The starting design is a nanobody that sits against a short helix of the phosphocarrier protein HPr from Actinomycetes, using its framework as well as its CDR loops.

Target sequence: MAERRVKVGSSVGLHARPANLFCSAAKQQPAKVTIGTADGERGPVDAASILSVMGLGVRSGEEVVLTSSDDADGETAVATLADLLVRDLDSAPA

Starting nanobody: QVQLVESGGGLVQAGGSLRLSCAASGATGPFIVMTWFRQAPGKEREFVAAVFEDPSSTTYLPSVKGRFTISRDNAKNTVYLQMSSLKPEDTAVYYCGGERSSPGNKYGSDVYWGQGTQVTVSS

This is the structural model for those sequences.
């Protein structure tokens, strides 16, 4: 499985606007991505599902795990979404 | 026409309990996730709990974990929030949310919100 661990850079965590931007990006990836908290207590859920992503309750600085298929598409998908998550998405409205 | 209707809110003393219900009408298939959010006066809407298609798959805001229990009845398309050991900081309008997949639209997972039910916890 393609996998990336990343700390969420958004100052408000994965809520509302950051969640919308993340989920929109997830829908554009060449492979399905799941996201869960690194401690395994929440998720994994479909990264393209807005209420599921918001339902993780991910806070600023919390580490998440992105997982996808073990091929080039999956590796591209997790890398792209990880790069997005590390950024402060609060300044980019949905 | 899918509609979510919350009920069960009210005034309760600290340490008390309430059970919120959210009934979905007009839906012919399951929600992939059902949620509770809350919004206290002067604050942004805050995630409280979610239950996924597998009813044993649940998530909670850390400050309510162990005190609140989310559950769903798929036959009735209803989600519940059992709230125990309530604190004044739990005072908020509680909103039910639900999402259904929409295969013909990339952004068109169908997201529904209820009107909210007030929970007030007095000290």
């Amino acid at each position: 499985m393609a996998e990336r661990r990343v700390k969420v850079g958004s100052s408000v965590g994965l809520h509302a606007r950051p969640a919308n931007l993340f989920c929109s990006a997830a829908k554009q990836q060449p492979a399905k991505v799941t996201i869960g908290t690194a401690d395994g207590e929440r998720g994994p859920v479909d990264a393209a599902s807005i209420l599921s992503v918001m339902g993780l309750g991910v806070r600023s600085g919390e580490e998440v795990v992105l997982t996808s298929s073990d091929d080039a598409d999956g590796e591209t998908a997790v890398a792209t979404l990880a790069d997005l998550l590390v950024r402060d998405l609060d300044s980019a409205p949905a | 026409q899918v509609q979510l209707v919350e009920s069960g809110g009210g005034l309760v003393q600290a340490g008390g309990s309430l059970r919120l219900s959210c009934a979905a009408s007009g839906a012919t298939g399951p929600f992939i996730v059902m949620t509770w959010f809350r919004q206290a006066p002067g604050k942004e809407r805050e995630f409280v709990a979610a239950v996924f298609e597998d009813p044993s798959s649940t998530t909670y805001l850390p400050s309510v974990k162990g005190r609140f229990t989310i559950s769903r009845d798929n036959a009735k398309n209803t989600v519940y929030l059992q709230m125990s050991s309530l604190k004044p900081e739990d005072t908020a309008v509680y909103y039910c949310g639900g999402e259904r997949s929409s295969p013909g639209n990339k952004y068109g997972s169908d997201v529904y919100w209820g009107q909210g039910t007030q929970v007030t916890v007095s000290s």

Numbering runs sequentially along each chain rather than by an antibody scheme. All structures and binding effects described here come from computation, not experiment.

Target L51, in that helix, is surrounded by binder V33, E99, V111 and W113. E99, in CDR3, also hydrogen-bonds to target S49 and to the backbone of I50 and L51. Farther along, framework residues F37 and F47 cover target M54. In CDR2, F52 rests against target V45 and S52, and T59 hydrogen-bonds to the backbone of target G55.

The first variant, I32P in CDR1, is computed to be unfavorable. The isoleucine only grazes target S49, yet with proline the complex cannot be modelled reliably. So light a contact hardly explains this, and proline may instead restrict the loop's backbone. The starting design remains the running best.

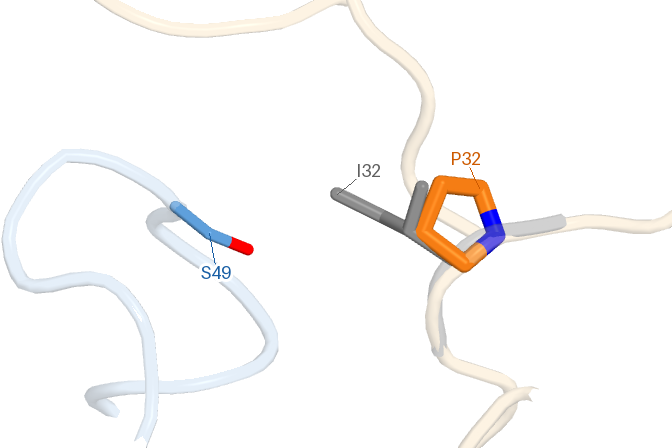
I32P is overlaid on the earlier pose near target S49, with the old side chain gray, the new one orange and target residues blue. In every panel, a dashed line is a polar contact in that particular model; the discussion ignores those that don't recur across predictions.

With G97R, at the base of CDR3, predicted affinity falls sharply. The glycine lies at the fringe of target L51, and the arginine variant has no dependable placement. A long, charged side chain probably finds no room so close to this hydrophobic cluster.

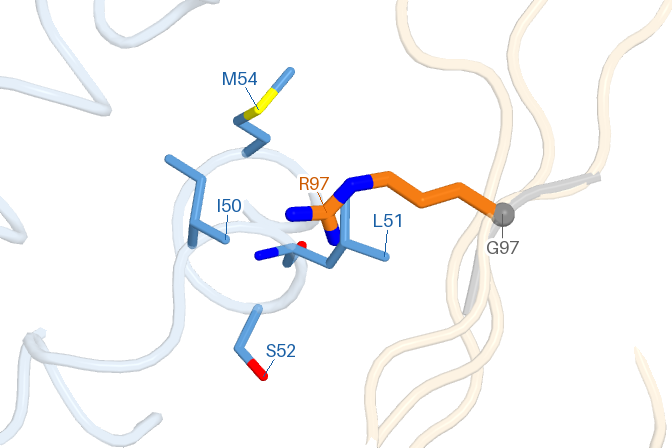
G97R is overlaid on the earlier pose, with target I50, L51, S52 and M54.

S109K, also in CDR3, raises predicted affinity. The serine has no lasting contact, whereas the lysine reaches the target loop preceding the helix, lying along D46, A48 and S49 and forming a salt bridge with D46. Binder Y107 also gains a hydrogen bond to the backbone of target Q29. Reach and charge could both contribute, and this becomes the running best.

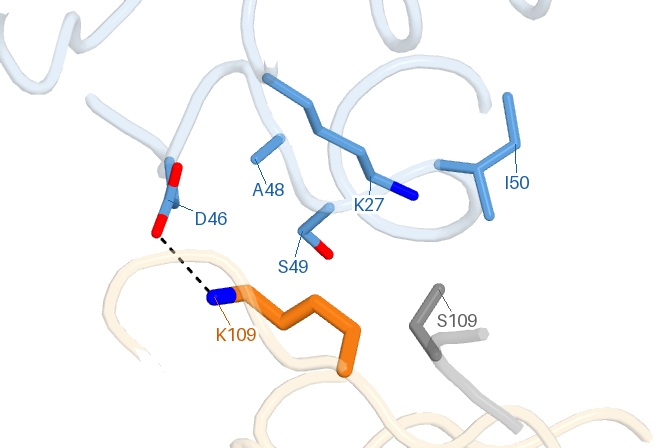
S109K is shown with target K27, D46, A48, S49 and I50.

On that background, I32Y/K106I/Y107N is computed to be favorable. In CDR1, Y32 turns a glancing contact into packing against target D46 and S49 and a hydrogen bond to the D46 backbone. In CDR3, I106 meets target A31, where the lysine lay against target K32, a like charge. The tyrosine at 107 touched target K27 and K32 and bonded to the Q29 backbone; asparagine keeps K27 and bonds to the backbone of A26, Q29 and A31. Its small amide seems suited to the exposed backbone where this target helix ends.

Binder K109 also picks up target K27, while T59 loses its bond to target G55. The credit cannot be divided here, and all three substitutions are carried forward.

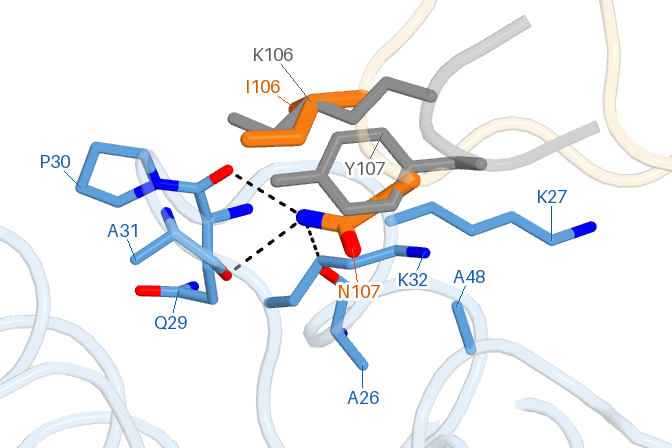
Y107N and K106I are shown with target A26, K27, Q29, P30, A31, K32 and A48.

Predicted affinity rises again with K109M. Methionine gives up the salt bridge and the contact with target K27 but still lies along D46, A48 and S49, and binder I106 gains a backbone hydrogen bond to target K32. This suggests that the lysine's long aliphatic chain mattered more than its charge, which may have been awkward beside K27. M109 joins the running best.

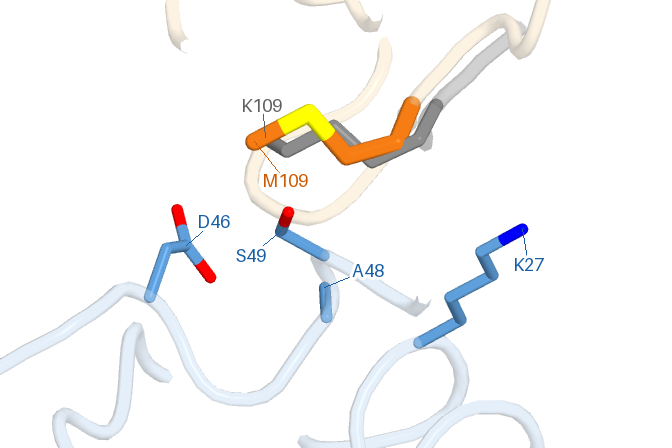
K109M is shown with target K27, D46, A48 and S49.

E99V/N107Q/M109K is computed to be strongly unfavorable, and no credible complex emerges. Valine cannot make the hydrogen bonds of E99 at the start of the target helix, and glutamine pushes the amide at 107 one carbon farther out. Since lysine at 109 was accommodated earlier, those two are the likelier causes, though neither is tested alone.

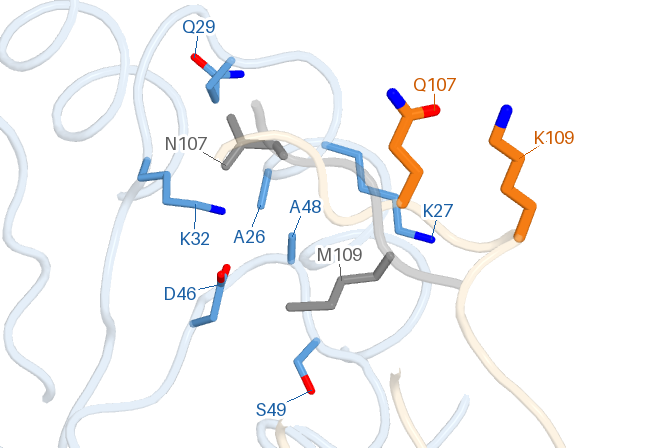
N107Q and M109K are overlaid on the earlier pose, with target A26, K27, Q29, K32, D46, A48 and S49.

Y32N brings a large fall in predicted affinity. Asparagine makes no persistent contact, so the bond to the target D46 backbone and the packing against D46 and S49 both go. Binder M109 gains target K27, while N107 loses target K32. This single substitution shows the value of the tyrosine, presumably because its ring both spans the gap and provides a surface to pack with.

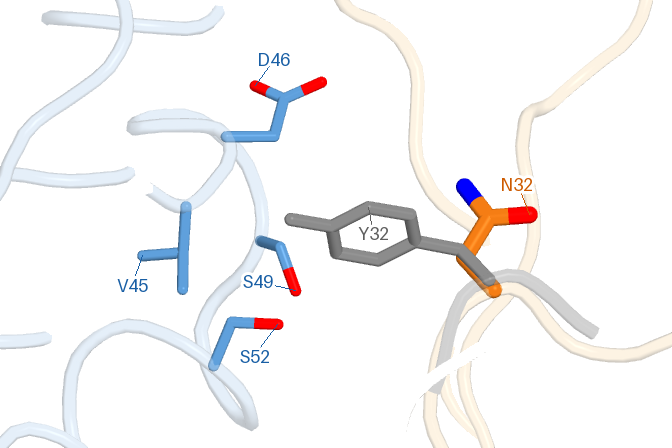
Y32N is shown with target V45, D46, S49 and S52.

T59P/I106L leaves predicted affinity essentially unchanged. By now binder T59 only brushes target G55, so little is lost when proline drops that contact. Leucine at 106 shifts its packing from target K32 to P30 and A31 but keeps the backbone bond to K32, which needs no particular side chain. The running best retains T59 and I106.

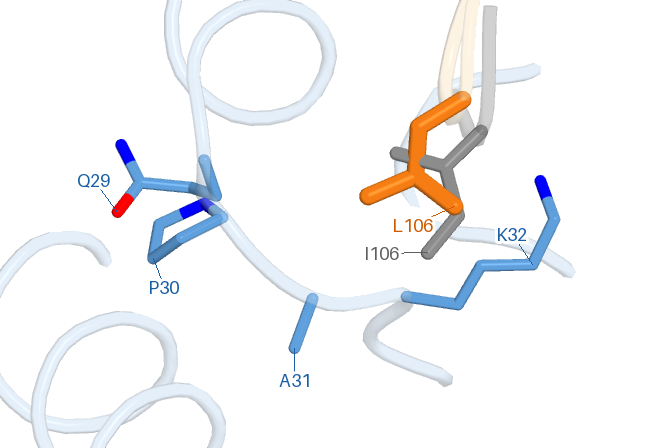
I106L is shown with target Q29, P30, A31 and K32.

For V33L/G98I/N105Y, predicted affinity falls. Binder L33 presses on target L51 and S52, which the valine was only skimming. I98 stays as marginal to L51 as the glycine, and Y105 loses the asparagine's faint touch on target K27. Meanwhile binder E99 loses its bond to the L51 backbone, F52 leaves target S52, and I106 stops packing against target K32. The added bulk may displace better contacts than it creates, but no one substitution can be blamed.

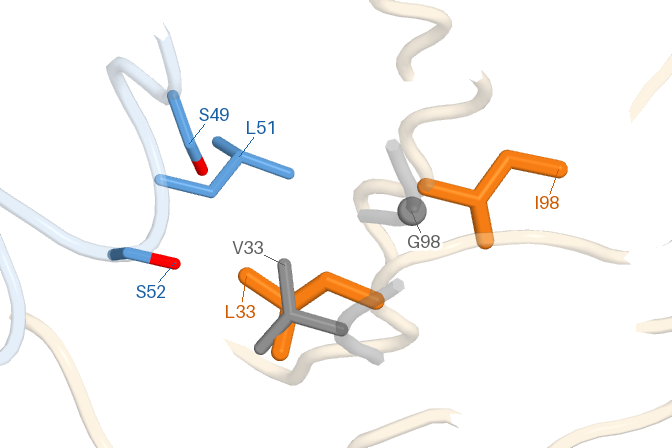
V33L and G98I are shown with target S49, L51 and S52.

F52L, in CDR2, is computed to be roughly neutral. The phenylalanine rests on target V45 and S52, while leucine just reaches P44 and S52. The ring's contacts apparently add little, and the running best keeps F52.

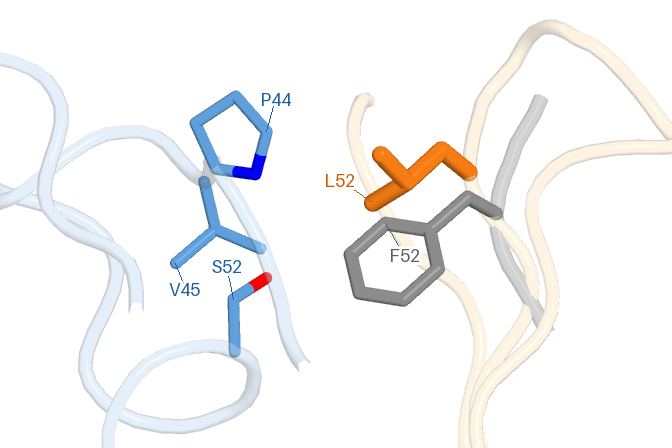
F52L is shown with target P44, V45 and S52.

Y32P/N107H/V111T lowers predicted affinity. Proline gives up the tyrosine's hold on target D46 and S49. Histidine keeps the backbone bonds to target A26 and Q29 but not A31, and binder I106 loses its bond and packing with target K32. T111 still meets target L51, and new contacts from binder V33 to target L51 and S52, and from F52 to target G55, do not compensate. Losing Y32 is a plausible cause, though the contacts do not explain why the fall is milder than with Y32N.

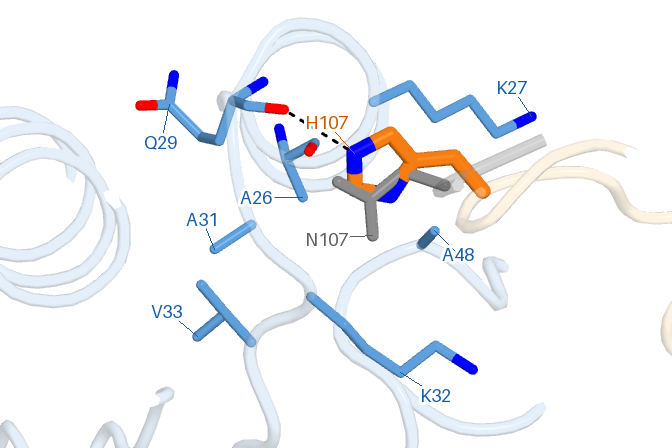
N107H is shown with target A26, K27, Q29, A31, K32, V33 and A48.

G98N/V111L, both in CDR3, is computed to be favorable. Like the glycine, N98 is only at the edge of target L51, and L111 lies against L51 as the valine did. Binder V33 now closes on L51 too, while I106 and N107 stop packing against target K32. A snugger enclosure of L51 is a reasonable inference, but the contacts change little and do not say which substitution helps. Both enter the running best.

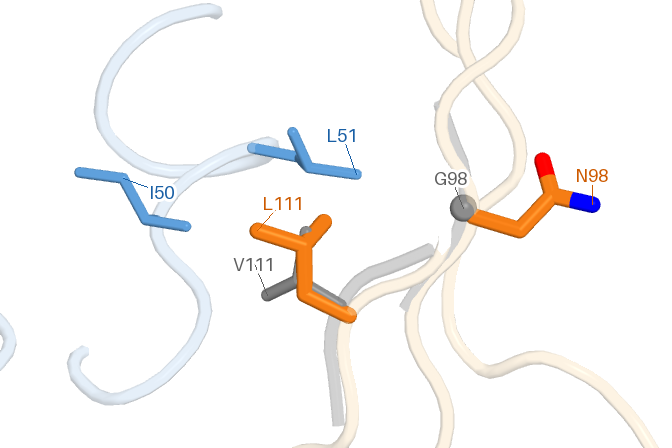
V111L and G98N are shown with target I50 and L51.

With N107K, predicted affinity falls. Of the asparagine's backbone bonds to target A26, Q29 and A31, lysine retains only Q29, and it no longer packs against A26 and K27. Neighboring binder I106 also loses target A31 and its bond to K32. The compact amide seems to seat this stretch of CDR3 in a way that a long cation, close to target K27 and K32, cannot.

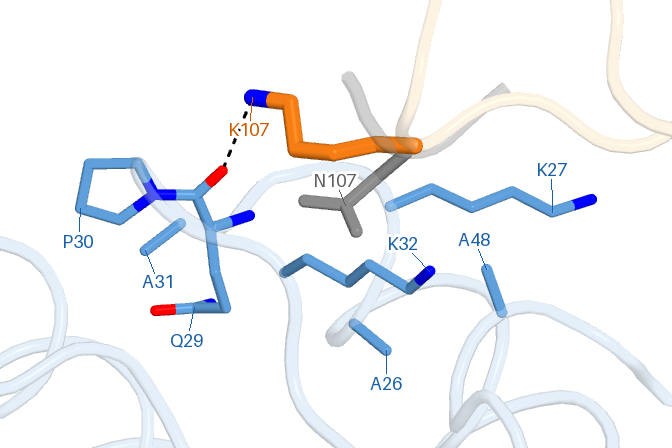
N107K is shown with target A26, K27, Q29, P30, A31, K32 and A48.

T35M/I106E/N107I is computed to be highly unfavorable, leaving the nanobody's position uncertain. Binder T35, in CDR1, touches target L51, where methionine may crowd the cluster. Glutamate puts a charge where I106 met target A31, and isoleucine at 107 has no side-chain group to bond with the target backbone. Any of these could contribute.

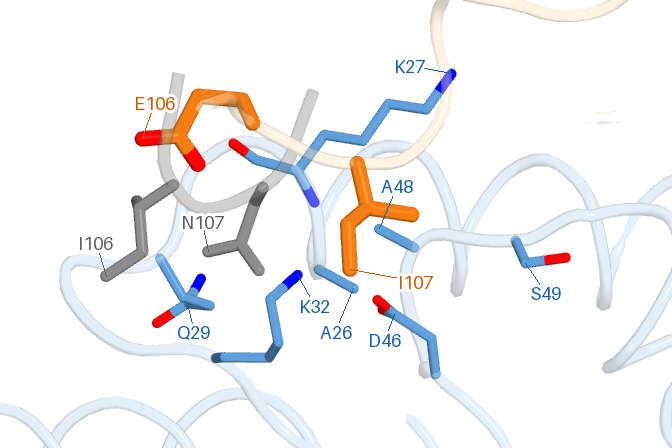
N107I and I106E are overlaid on the earlier pose, with target A26, K27, Q29, K32, D46, A48 and S49.

Predicted affinity drops steeply with Y32L/G97K/N98S, and the complex again cannot be placed with confidence. Leucine lacks the tyrosine's hydroxyl for bonding to target D46, and lysine at 97 recalls the earlier arginine in putting a long cation near target L51. N98 has only a marginal contact with L51 to lose, so suspicion falls mainly on the other two.

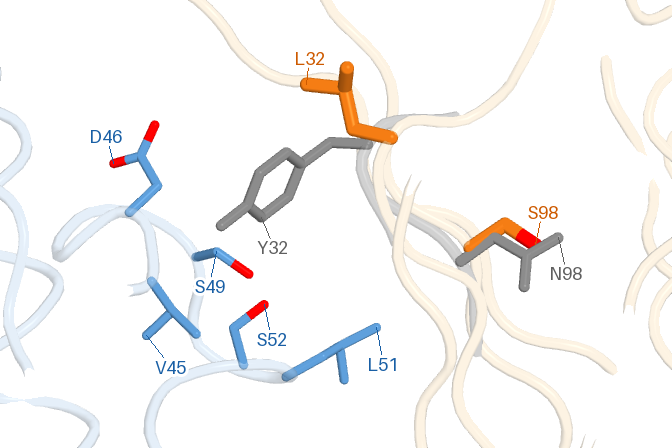
Y32L and N98S are overlaid on the earlier pose, with target V45, D46, S49, L51 and S52.

Y32S/E99Y/N107H also produces a large fall in predicted affinity, with no trustworthy model of the complex. Serine is probably too short to reach target D46, and tyrosine replaces the carboxylate that engaged target S49 and the backbone of I50 and L51. Histidine at 107 allowed a defined complex earlier, but here the main polar anchors are all altered together, so their effects cannot be separated.

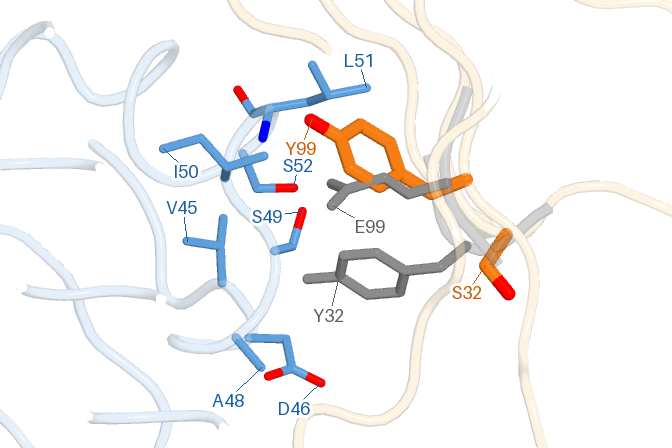
E99Y and Y32S are overlaid on the earlier pose, with target V45, D46, A48, S49, I50, L51 and S52.

The best design overall is therefore I32Y/G98N/K106I/Y107N/S109M/V111L. Its predicted affinity is far above that of the start, and its interface is modelled with confidence.

Final nanobody: QVQLVESGGGLVQAGGSLRLSCAASGATGPFYVMTWFRQAPGKEREFVAAVFEDPSSTTYLPSVKGRFTISRDNAKNTVYLQMSSLKPEDTAVYYCGNERSSPGNINGMDLYWGQGTQVTVSS

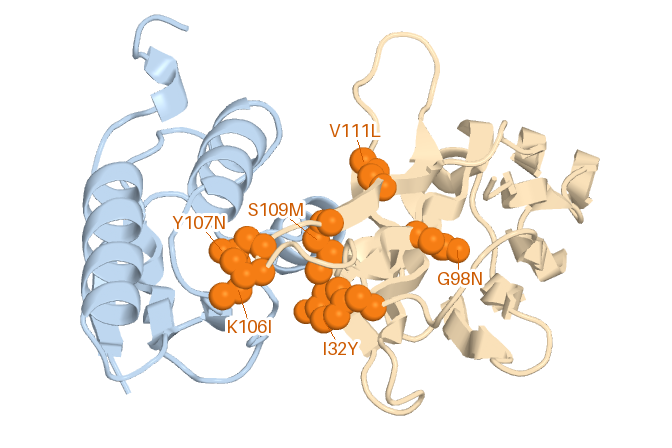
The whole final complex is shown with the target pale blue, the binder pale orange and the side chains that differ from the start as orange spheres.

The predictions favor a binder that encloses target L51 with largely hydrophobic side chains, here V33, T35, F37, L111 and W113, and flanks it with hydrogen bonds to exposed target backbone. They favor tyrosine at binder 32 to reach target D46, and asparagine at 107 for the backbone of target A26, Q29 and A31; single substitutions support both. Glutamate at 99 appears well suited to capping the helix at target I50 and L51, although it was only replaced in combination. At binder 109, a long, uncharged side chain across target D46, A48 and S49 is preferred to a salt bridge. Binder 106 accepts isoleucine or leucine, and 52 and 59 seem forgiving.

The predictions argue against a long cation in place of binder G97 or N107, against shortening Y32 or giving up E99, and against added bulk near target L51 that costs the neighboring hydrogen bonds.